# Substitutions in a nanobody against a bacterial DNA-binding protein

The target was a DNA-binding protein from the Bacteroidota/Chlorobiota group.

Target sequence: MTIEEIQNICQQLRGVTEDIKWENHLCFNVGGKMFLVTAPDSTPATASFKVPDEIFEEVAAKKGFSPAAYLARYKWVYVDNINRLNLEEWQAYIKQSYDLIFAKLPTKIRKEISLNN

Starting nanobody, numbered sequentially rather than by an antibody scheme: QVQLQESGGGLVQPGGSLRLSCAASGFTFSQSIMSWVRQAPGEGREWVSGILPGLGATDYADSVKGRFTIARDNVKNTLYLLMDSLKSDDTAVYYCAKVRYISVSVDLSNIDSWGQGTQVTVSS

Modelled complex:
């Protein structure tokens, strides 16, 4: 897995933007809200993303996973190496995190993103 | 050059309070993830608390949660740790740290710089 492959996955989702937060974190946003945070210059590269409440404890207990620092109360998990997951798993987790964040956006914003196709 | 200078440590009785300060220079403090890390005698370093830039989120080790408060002043470029209800187990050298990544790791891959430390001693 590379950061470029993760960027390609995110670019397939509607209304996604990228920015740099905290000096060195590449973040992916929908409607101005983060759904994926990466540390691309870490060795190895790391990531954090939101999961459903029901699976949070299970996912956070996986090898190389933990509750995301600062974000655990929002059910974000941290993975210590982006190679802990394969391409298909990244596609699924990224889509899931995106959908969770998108669903909480104001209705007007959700409609605008859906129409900008 | 990054410089971090801790102060405010001392000897205190159990149940007491201290406020640690860390004067920061040589980097853009307001854009940096900052942490407190402690090292008890004969022990490894332990992450205590961290704070994201701006009005960002804070986090705490379970051992200090509810007793310690991290704060930052981006005008004065100063990081604080307000310690209440101190216990003998809190005895350690406390380090201010500039952190590279959102992780709570205390290894060299995550800690960019740290200061000389300030001694906190809690004894009856």
């Amino acid at each position: 897995m590379t950061i470029e492959e993760i960027q390609n996955i995110c670019q397939q989702l509607r209304g996604v933007t990228e920015d740099i937060k905290w000096e060195n974190h590449l973040c992916f946003n929908v409607g101005g809200k983060m759904f994926l945070v990466t540390a691309p210059d870490s060795t190895p590269a790391t990531a954090s993303f939101k999961v459903p409440d029901e699976i949070f404890e299970e996912v956070a207990a996986k090898k190389g996973f933990s509750p995301a620092a600062y974000l655990a109360r929002y059910k974000w998990v941290y993975v210590d190496n982006i190679n802990r997951l394969n391409l298909e798993e990244w596609q699924a987790y990224i889509k899931q995190s995106y959908d969770l964040i998108f669903a909480k956006l104001p209705t007007k914003i959700r409609k605008e993103i859906s129409l900008n196709n | 050059q990054v410089q971090l200078q801790e102060s405010g440590g001392g000897l205190v009785q159990p149940g007491g309070s201290l406020r640690l300060s860390c004067a920061a220079s040589g980097f853009t403090f307001s854009q940096s993830i900052m942490s407190w890390v402690r090292q008890a005698p004969g022990e490894g370093r332990e992450w205590v608390s961290g704070i994201l830039p701006g009005l960002g989120a804070t986090d705490y080790a379970d051992s200090v949660k509810g007793r310690f408060t991290i704060a930052r002043d981006n005008v004065k470029n100063t990081l604080y740790l307000l310690m209440d209800s101190l216990k003998s187990d809190d005895t350690a050298v406390y380090y201010c740290a500039k952190v590279r990544y959102i992780s709570v790791s205390v290894d060299l891959s995550n800690i960019d710089s740290w200061g000389q430390g300030t001694q906190v001693t809690v004894s009856s």

Every structure and binding outcome described here came from prediction, and nothing was measured.

## Ser32 to Asp, Ile33 to Val, Ser35 to Gly and Thr58 to Ile

These substitutions in the nanobody's CDR1 and CDR2 were predicted to diminish binding sharply. Ser32 had hydrogen-bonded to the target's Glu23 and Ile33 had rested against its Trp22, while Ser35 and Thr58 only grazed the surface. The variant could not be placed reliably on the target. An aspartate beside Glu23 may have been repelled, though that change was not tested alone.

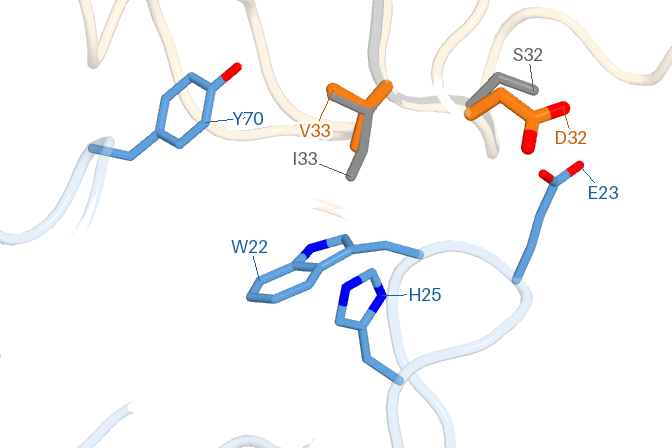
Ile33 to Val and Ser32 to Asp, overlaid on the baseline pose near Trp22 and Glu23, with old side chains gray, new ones orange and target residues blue. Dashes in these pictures mark polar contacts in a single prediction; the text counts only contacts that most of the models share.

## Ile33 to Leu, Gly50 to Asn and Ala57 to Arg

Predicted binding diminished greatly with this set, and the starting design remained the baseline. Leucine reshaped the CDR1 side chain that met target Trp22, and the CDR2 substitutions put larger, polar groups where small residues had skimmed target Tyr70. Crowding was plausible, but there was no dependable pose in which to check it.

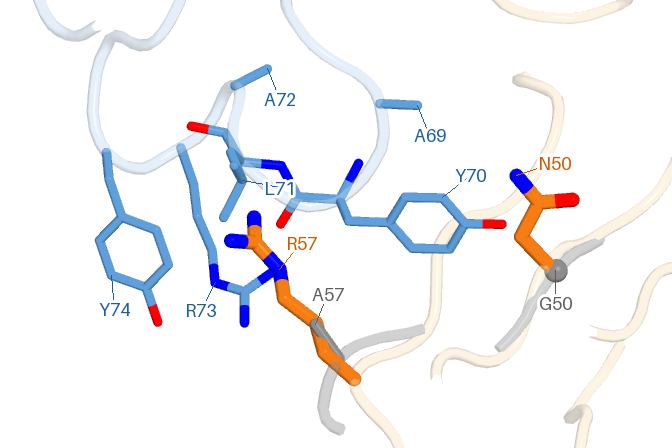
Ala57 to Arg and Gly50 to Asn, overlaid on the baseline pose beside target residues Ala69 through Tyr74.

## Ile33 to Phe, Gly50 to Ile and Tyr101 to Asn

With one substitution in each CDR, binding was predicted to diminish steeply. Tyr101 in CDR3 had lain against the target's Asn24, His25, Ala39 and Ser42, hydrogen-bonding to the backbone of Asp41 and Ser42. Asparagine would cover less of that patch, while the other changes added bulk near target Trp22 and Tyr70. No convincing complex emerged.

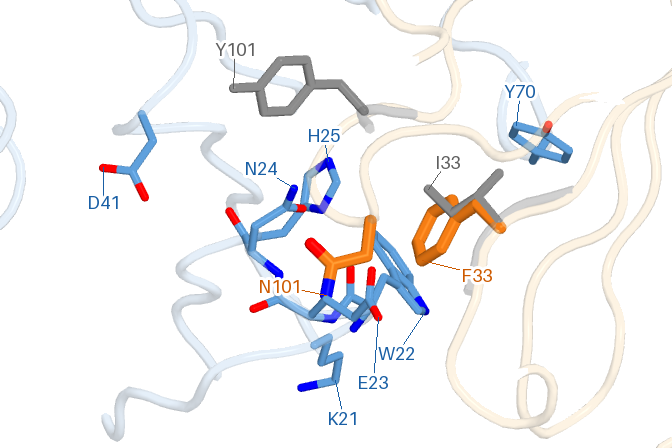
Tyr101 to Asn and Ile33 to Phe, superimposed on the baseline pose near target Trp22, Asn24, His25 and Tyr70.

## Ile33 to Thr, Pro53 to Tyr, Arg100 to Gly and Tyr101 to His

This combination was predicted to diminish binding severely. Ile33 and Pro53 had both offered nonpolar surface to target Trp22, and the backbone of Arg100 had hydrogen-bonded to target Asn24. A polar threonine might suit the indole less well, and glycine might loosen CDR3, but the variant's placement was uncertain and no single change could be blamed.

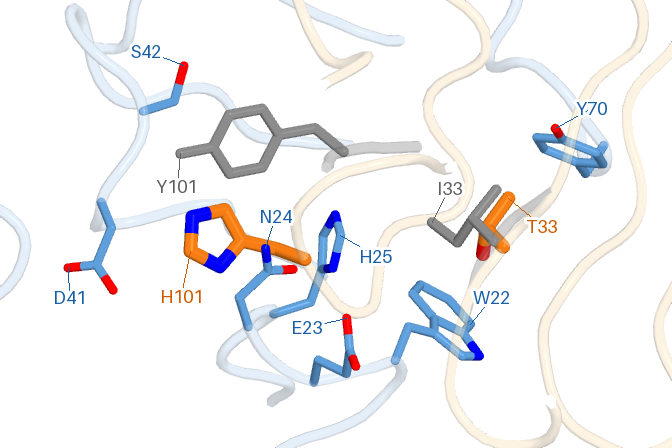
Tyr101 to His and Ile33 to Thr, overlaid on the baseline pose with target Trp22, His25, Asp41 and Ser42.

## Leu52 to Trp, Thr58 to Phe, Tyr101 to Phe and Ser103 to Glu

Modelled binding was much diminished by these CDR2 and CDR3 substitutions. Leu52 had touched both Trp22 and Tyr70 of the target, where tryptophan may have been too large. Phenylalanine removed the hydroxyl of Tyr101, and glutamate brought a charge near target Tyr78. Without a trustworthy pose, the cause stayed open.

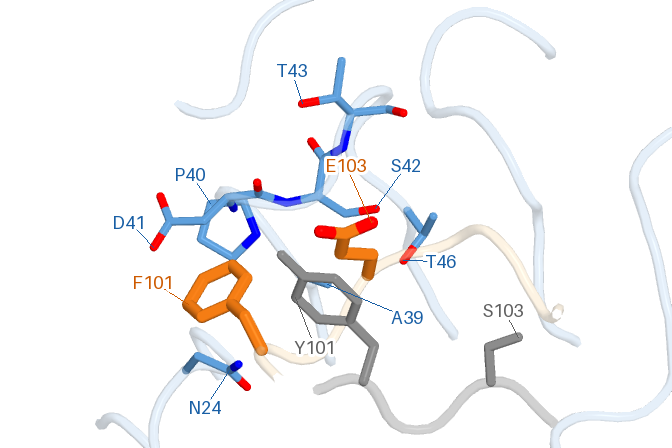
Tyr101 to Phe and Ser103 to Glu, superimposed on the baseline pose near target Asn24, Ala39, Asp41 and Ser42.

## Ser32 to Arg, Ser35 to Thr and Tyr101 to Leu

The prediction for this variant was heavily diminished binding. Arginine might have seemed a natural partner for target Glu23, but it is far longer than the serine that had bonded there, and the nanobody's Lys98 already paired with that carboxylate. Leucine also removed the flat ring at position 101. The variant found no well-defined position on the target.

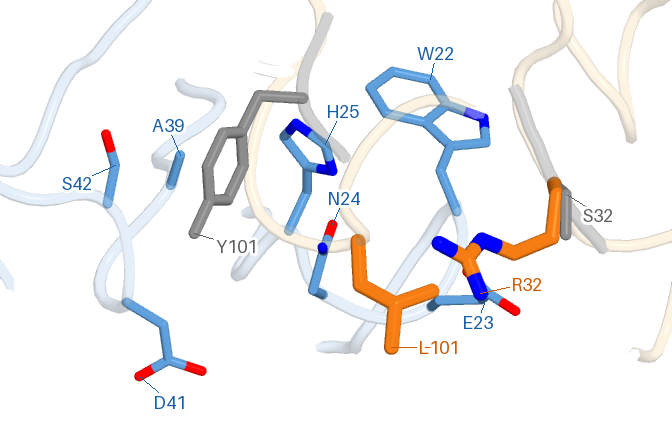
Tyr101 to Leu and Ser32 to Arg, overlaid on the baseline pose near target Glu23, Asn24, His25 and Ser42.

## Gln31 to Asn, Pro53 to Gly, Ser103 to Gly and Val104 to Pro

Together these were predicted to boost binding, and the variant became the baseline. Asn31 hydrogen-bonded to the backbone of target Trp22, a residue the longer glutamine had only brushed. Pro104 settled against target Tyr78, and Ile33 gained contact with target Tyr70.

In exchange, Gly53 gave up most of proline's contact with Trp22, Ser32 lost its hydrogen bond to Glu23, and Tyr101 lost its bond to the Ser42 backbone. The glycine-proline pair may have favored a useful turn in CDR3, although the gain belonged to the whole set.

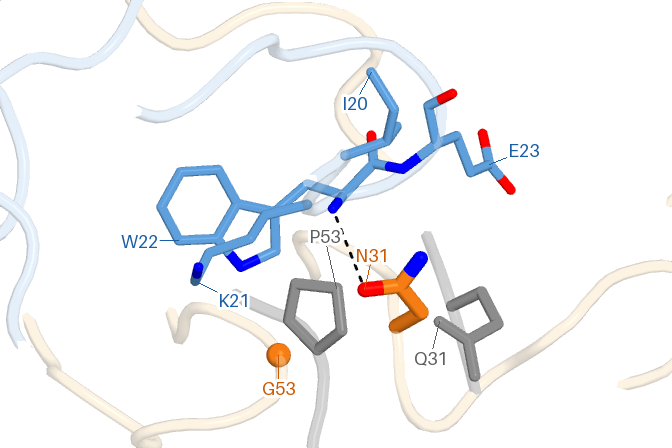
Gln31 to Asn and Pro53 to Gly beside target Lys21, Trp22 and Glu23.

## Ile51 to Leu, Lys98 to Asp and Ile102 to Leu

Against the new baseline, binding was predicted to diminish sharply. Lys98 in CDR3 had formed a salt bridge with target Glu23, whereas Asp98 made no persistent contact. Leu51 stayed marginal, and Leu102 kept isoleucine's contacts with target Trp22 and His25 while adding Ala69 and Tyr70. Ser35 and Leu55 also gained contacts, so the charge reversal was the likeliest cause, apparently outweighing the extra packing.

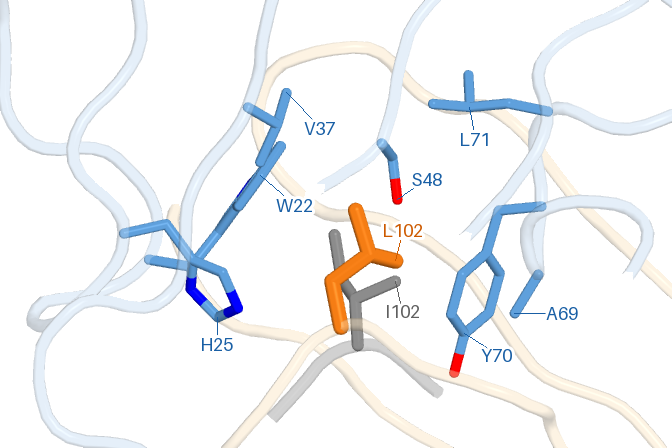
Ile102 to Leu among target Trp22, His25, Ala69 and Tyr70.

## Ile51 to Leu, Arg100 to Leu and Tyr101 to Phe

These substitutions diminished predicted binding and were dropped. Leu51 still only grazed target Tyr70, and Leu100 preserved the backbone hydrogen bond to target Asn24. Phe101 stayed against the target's Asn24 and Ala39, trading Ser42 for His25. With Leu55 and Gly103 gaining interactions elsewhere, the contacts did not readily explain the decline.

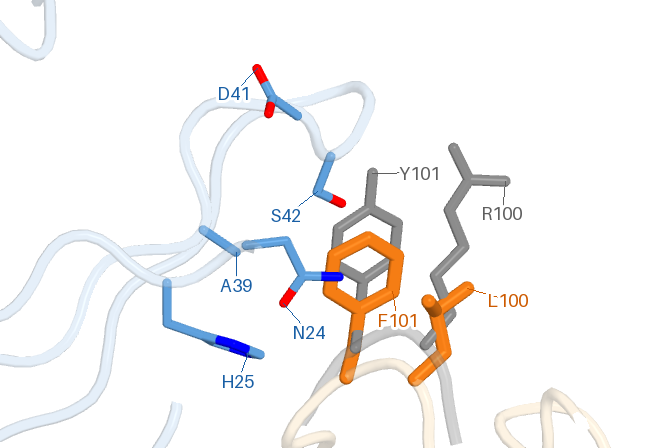
Tyr101 to Phe and Arg100 to Leu near target Asn24, His25, Ala39 and Ser42.

## Asp59 to Tyr

On its own, this CDR2 substitution was predicted to diminish binding greatly. Asp59 had both leaned on target Tyr70 and hydrogen-bonded to its backbone. Tyrosine spread across the target's Ala69, Tyr70 and Ala72 but lost the hydrogen bond, suggesting that a short, well-placed acceptor mattered more here than a broad surface.

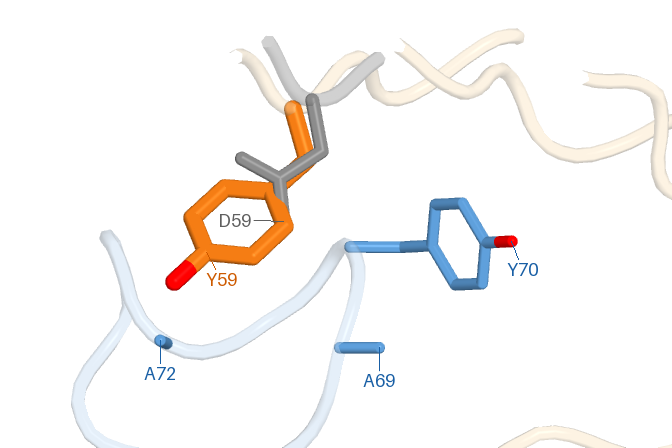
Asp59 to Tyr beside target Ala69, Tyr70 and Ala72.

## Gly53 to Leu

Leucine at this CDR2 position left predicted binding about the same, so glycine stayed. Gly53 had hardly touched target Trp22, while Leu53 hydrogen-bonded to it through the main chain, and Gly103 gained a backbone bond to target Ala69. Neither interaction used the leucine side chain, which seemed to be merely tolerated.

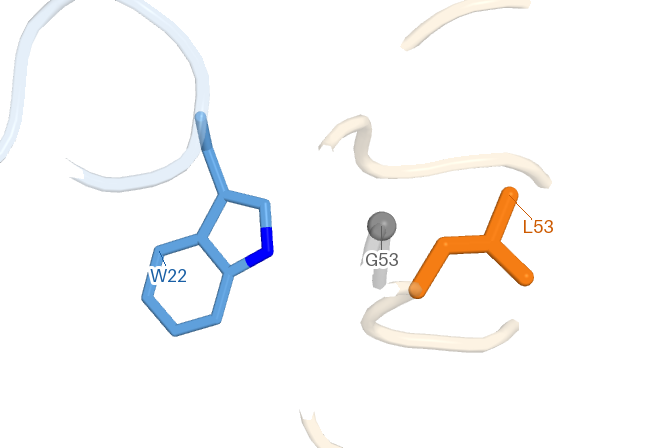
Gly53 to Leu next to target Trp22.

## Tyr101 to His

Predicted binding was essentially unchanged by this CDR3 substitution, and the baseline kept tyrosine. Its ring had lain against the target's Asn24, Ala39 and Ser42, whereas histidine contacted Asp41 and Ser42 and hydrogen-bonded to Asp41. One polar aromatic ring could apparently stand in for another, so histidine alone probably did not explain the earlier loss in the set that included it.

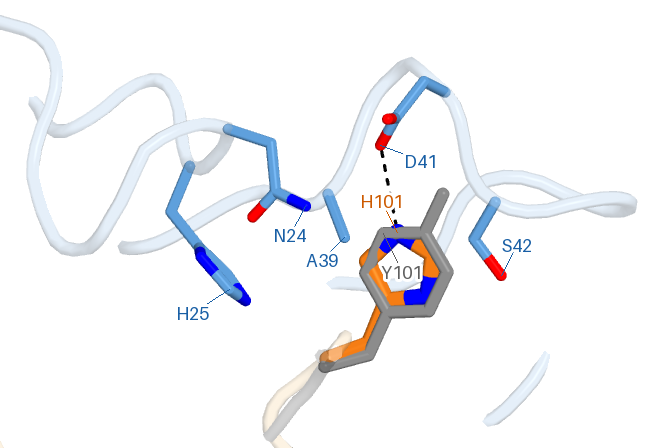
Tyr101 to His with target Asn24, Ala39, Asp41 and Ser42.

## Ala57 to Ile, Ser105 to Pro and Asp112 to Ala

A boost in binding was predicted, and all three substitutions were carried forward. Ile57 in CDR2 packed against target Tyr70 and Pro105 in CDR3 against target Ala69, where their predecessors had made only glancing contact. Tyr101 also gained packing with target Asp41. Better nonpolar fit was a reasonable explanation, although an indirect effect from position 112, which had no stable target contact before or after, remained possible.

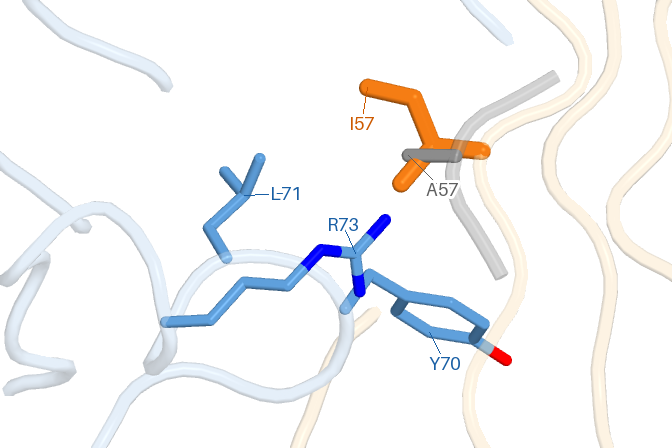
Ala57 to Ile near target Tyr70, Leu71 and Arg73.

## Gly50 to Tyr, Ile51 to Leu and Thr58 to Tyr

This CDR2 set was predicted to diminish binding severely. Gly50 and Ile51 had sat at the fringe of target Tyr70, and the backbone of Thr58 had hydrogen-bonded to target Arg73. No reliable pose survived. Every variant that enlarged Gly50 fared badly, consistent with limited room, but each also carried other substitutions.

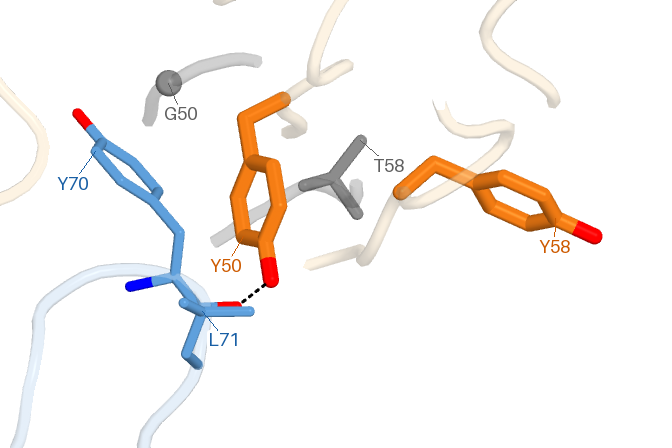
Gly50 to Tyr and Thr58 to Tyr with target Tyr70 and Leu71.

## Gly53 to Pro, Gly54 to Leu, Gly103 to Ser and Pro104 to Val

Restoring three starting residues while adding Leu54 diminished predicted binding. Pro53 packed on target Trp22 again, replacing the backbone hydrogen bond that Gly53 made in this baseline. Val104 contacted the target's Ser66, Ala69 and Tyr78, Ser103 brushed Tyr78, and Leu54 found no lasting partner.

Elsewhere, Ser32 recovered its bond to Glu23, but Asn31 and Tyr101 lost hydrogen bonds to the target backbone and Ile102 lost packing with target His25. The baseline's glycines and proline may therefore have helped by positioning their neighbors.

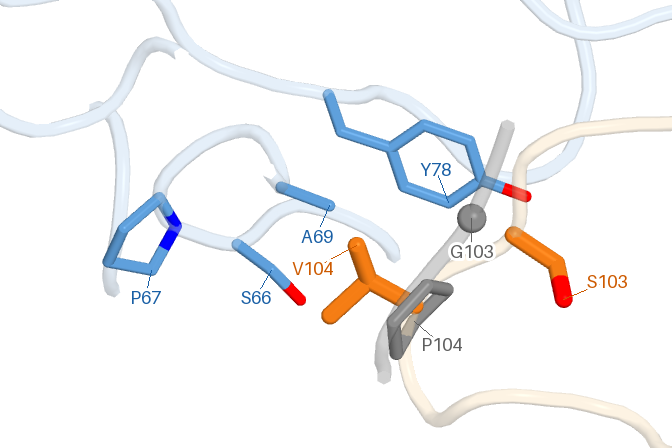
Pro104 to Val and Gly103 to Ser near target Ser66, Pro67, Ala69 and Tyr78.

## Asn31 to Tyr, Ile33 to Leu, Lys98 to Pro and Arg100 to Thr

Binding was expected to diminish steeply with these CDR1 and CDR3 substitutions. The original residues had engaged the target's Trp22, Glu23, Asn24 and Tyr70, and the variant had no credible bound arrangement. Proline could not replace lysine's salt bridge to Glu23 and may also have distorted the base of CDR3.

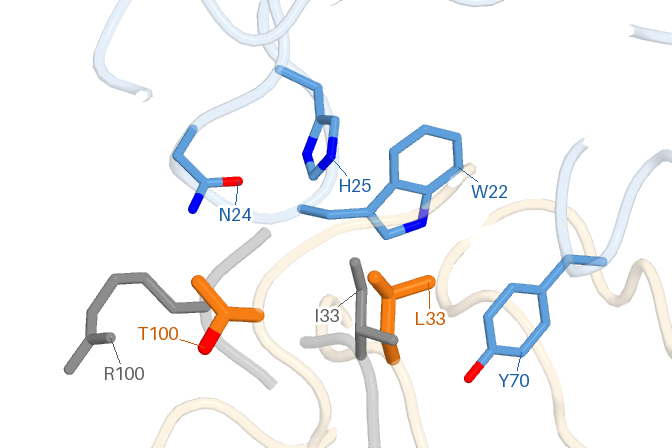
Ile33 to Leu and Arg100 to Thr with target Trp22, Asn24, His25 and Tyr70.

## Asn31 to Tyr, Leu52 to Ser and Arg100 to Gln

Spread across all three CDRs, these changes greatly diminished computed binding. Asn31 had bonded to the backbone of target Trp22, Leu52 had bridged that residue and Tyr70, and Arg100 had held target Asn24 through its main chain. A small, polar serine would be a poor bridge between aromatic rings, though the uncertain pose left this an inference.

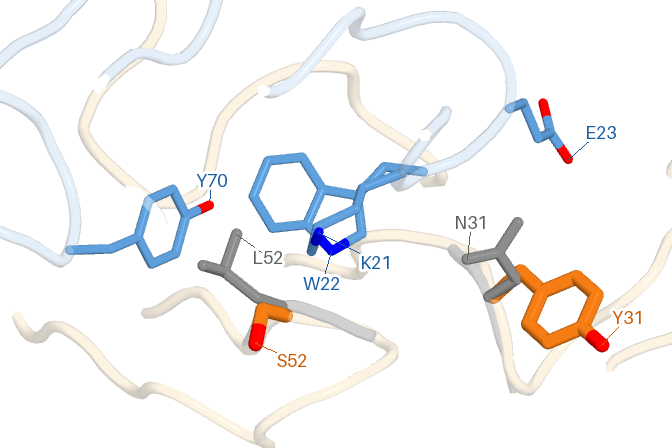
Asn31 to Tyr and Leu52 to Ser, overlaid on the baseline pose near target Trp22, Glu23 and Tyr70.

## Val106 to Gly

This single CDR3 substitution was predicted to boost binding and was kept. Neither residue touched the target consistently, so the effect was presumably indirect, perhaps through greater backbone freedom. In CDR2, Leu52 gained contact with target Leu71, and Leu55 with target Trp22 and Met34. Meanwhile Tyr101 lost its packing and hydrogen bond with target Asp41, and Ile102 its packing with target His25.

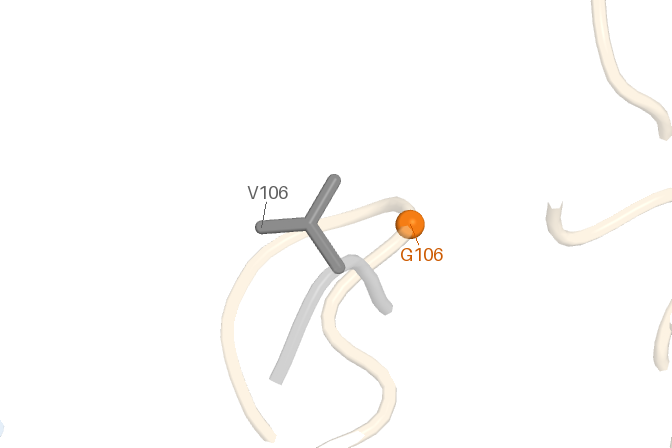
Val106 to Gly, with no target residue close enough to be drawn.

## The final design and what the predictions favored

The Val106 to Gly variant was the best design, with a confidently modelled interface and far better predicted binding than the start. It also carried Gln31 to Asn, Pro53 to Gly, Ala57 to Ile, Ser103 to Gly, Val104 to Pro, Ser105 to Pro and Asp112 to Ala.

Final sequence: QVQLQESGGGLVQPGGSLRLSCAASGFTFSNSIMSWVRQAPGEGREWVSGILGGLGITDYADSVKGRFTIARDNVKNTLYLLMDSLKSDDTAVYYCAKVRYIGPPGDLSNIASWGQGTQVTVSS

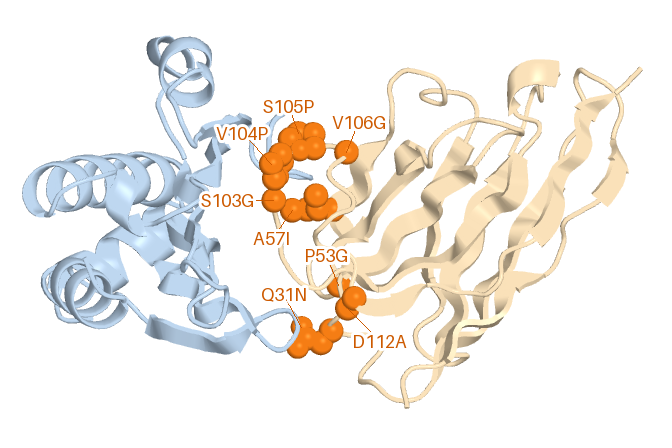
The final complex, with the target pale blue, the nanobody pale orange and side chains that differ from the start as orange spheres.

The predictions favored medium-sized aliphatic side chains around the target's Trp22 and Tyr70. The nanobody's Ile33, Leu52 and Ile102 touched both residues, while Leu55 extended the patch to target Met34 and Ile57 to target Leu71 and Tyr74.

Around that core, they favored a positive charge at position 98 facing target Glu23, aspartate at 59 for the backbone of Tyr70, and asparagine at 31 for the backbone of Trp22. Of these, only Asp59 was tested alone. Position 101 accepted either tyrosine or histidine. Further along CDR3, the preferred loop combined glycines at 103 and 106 with prolines at 104 and 105, which lay against the target's Tyr78, Pro67 and Ala69.

The clearest things to avoid were trading Asp59 for a bulky ring and removing the charge of Lys98. Enlarging Gly50 or replacing Ile33, Leu52, Thr58 or Arg100 was also disfavored, though only ever in combination with other changes. Added packing did not rescue predicted binding when the polar anchor at position 59 or 98 was lost.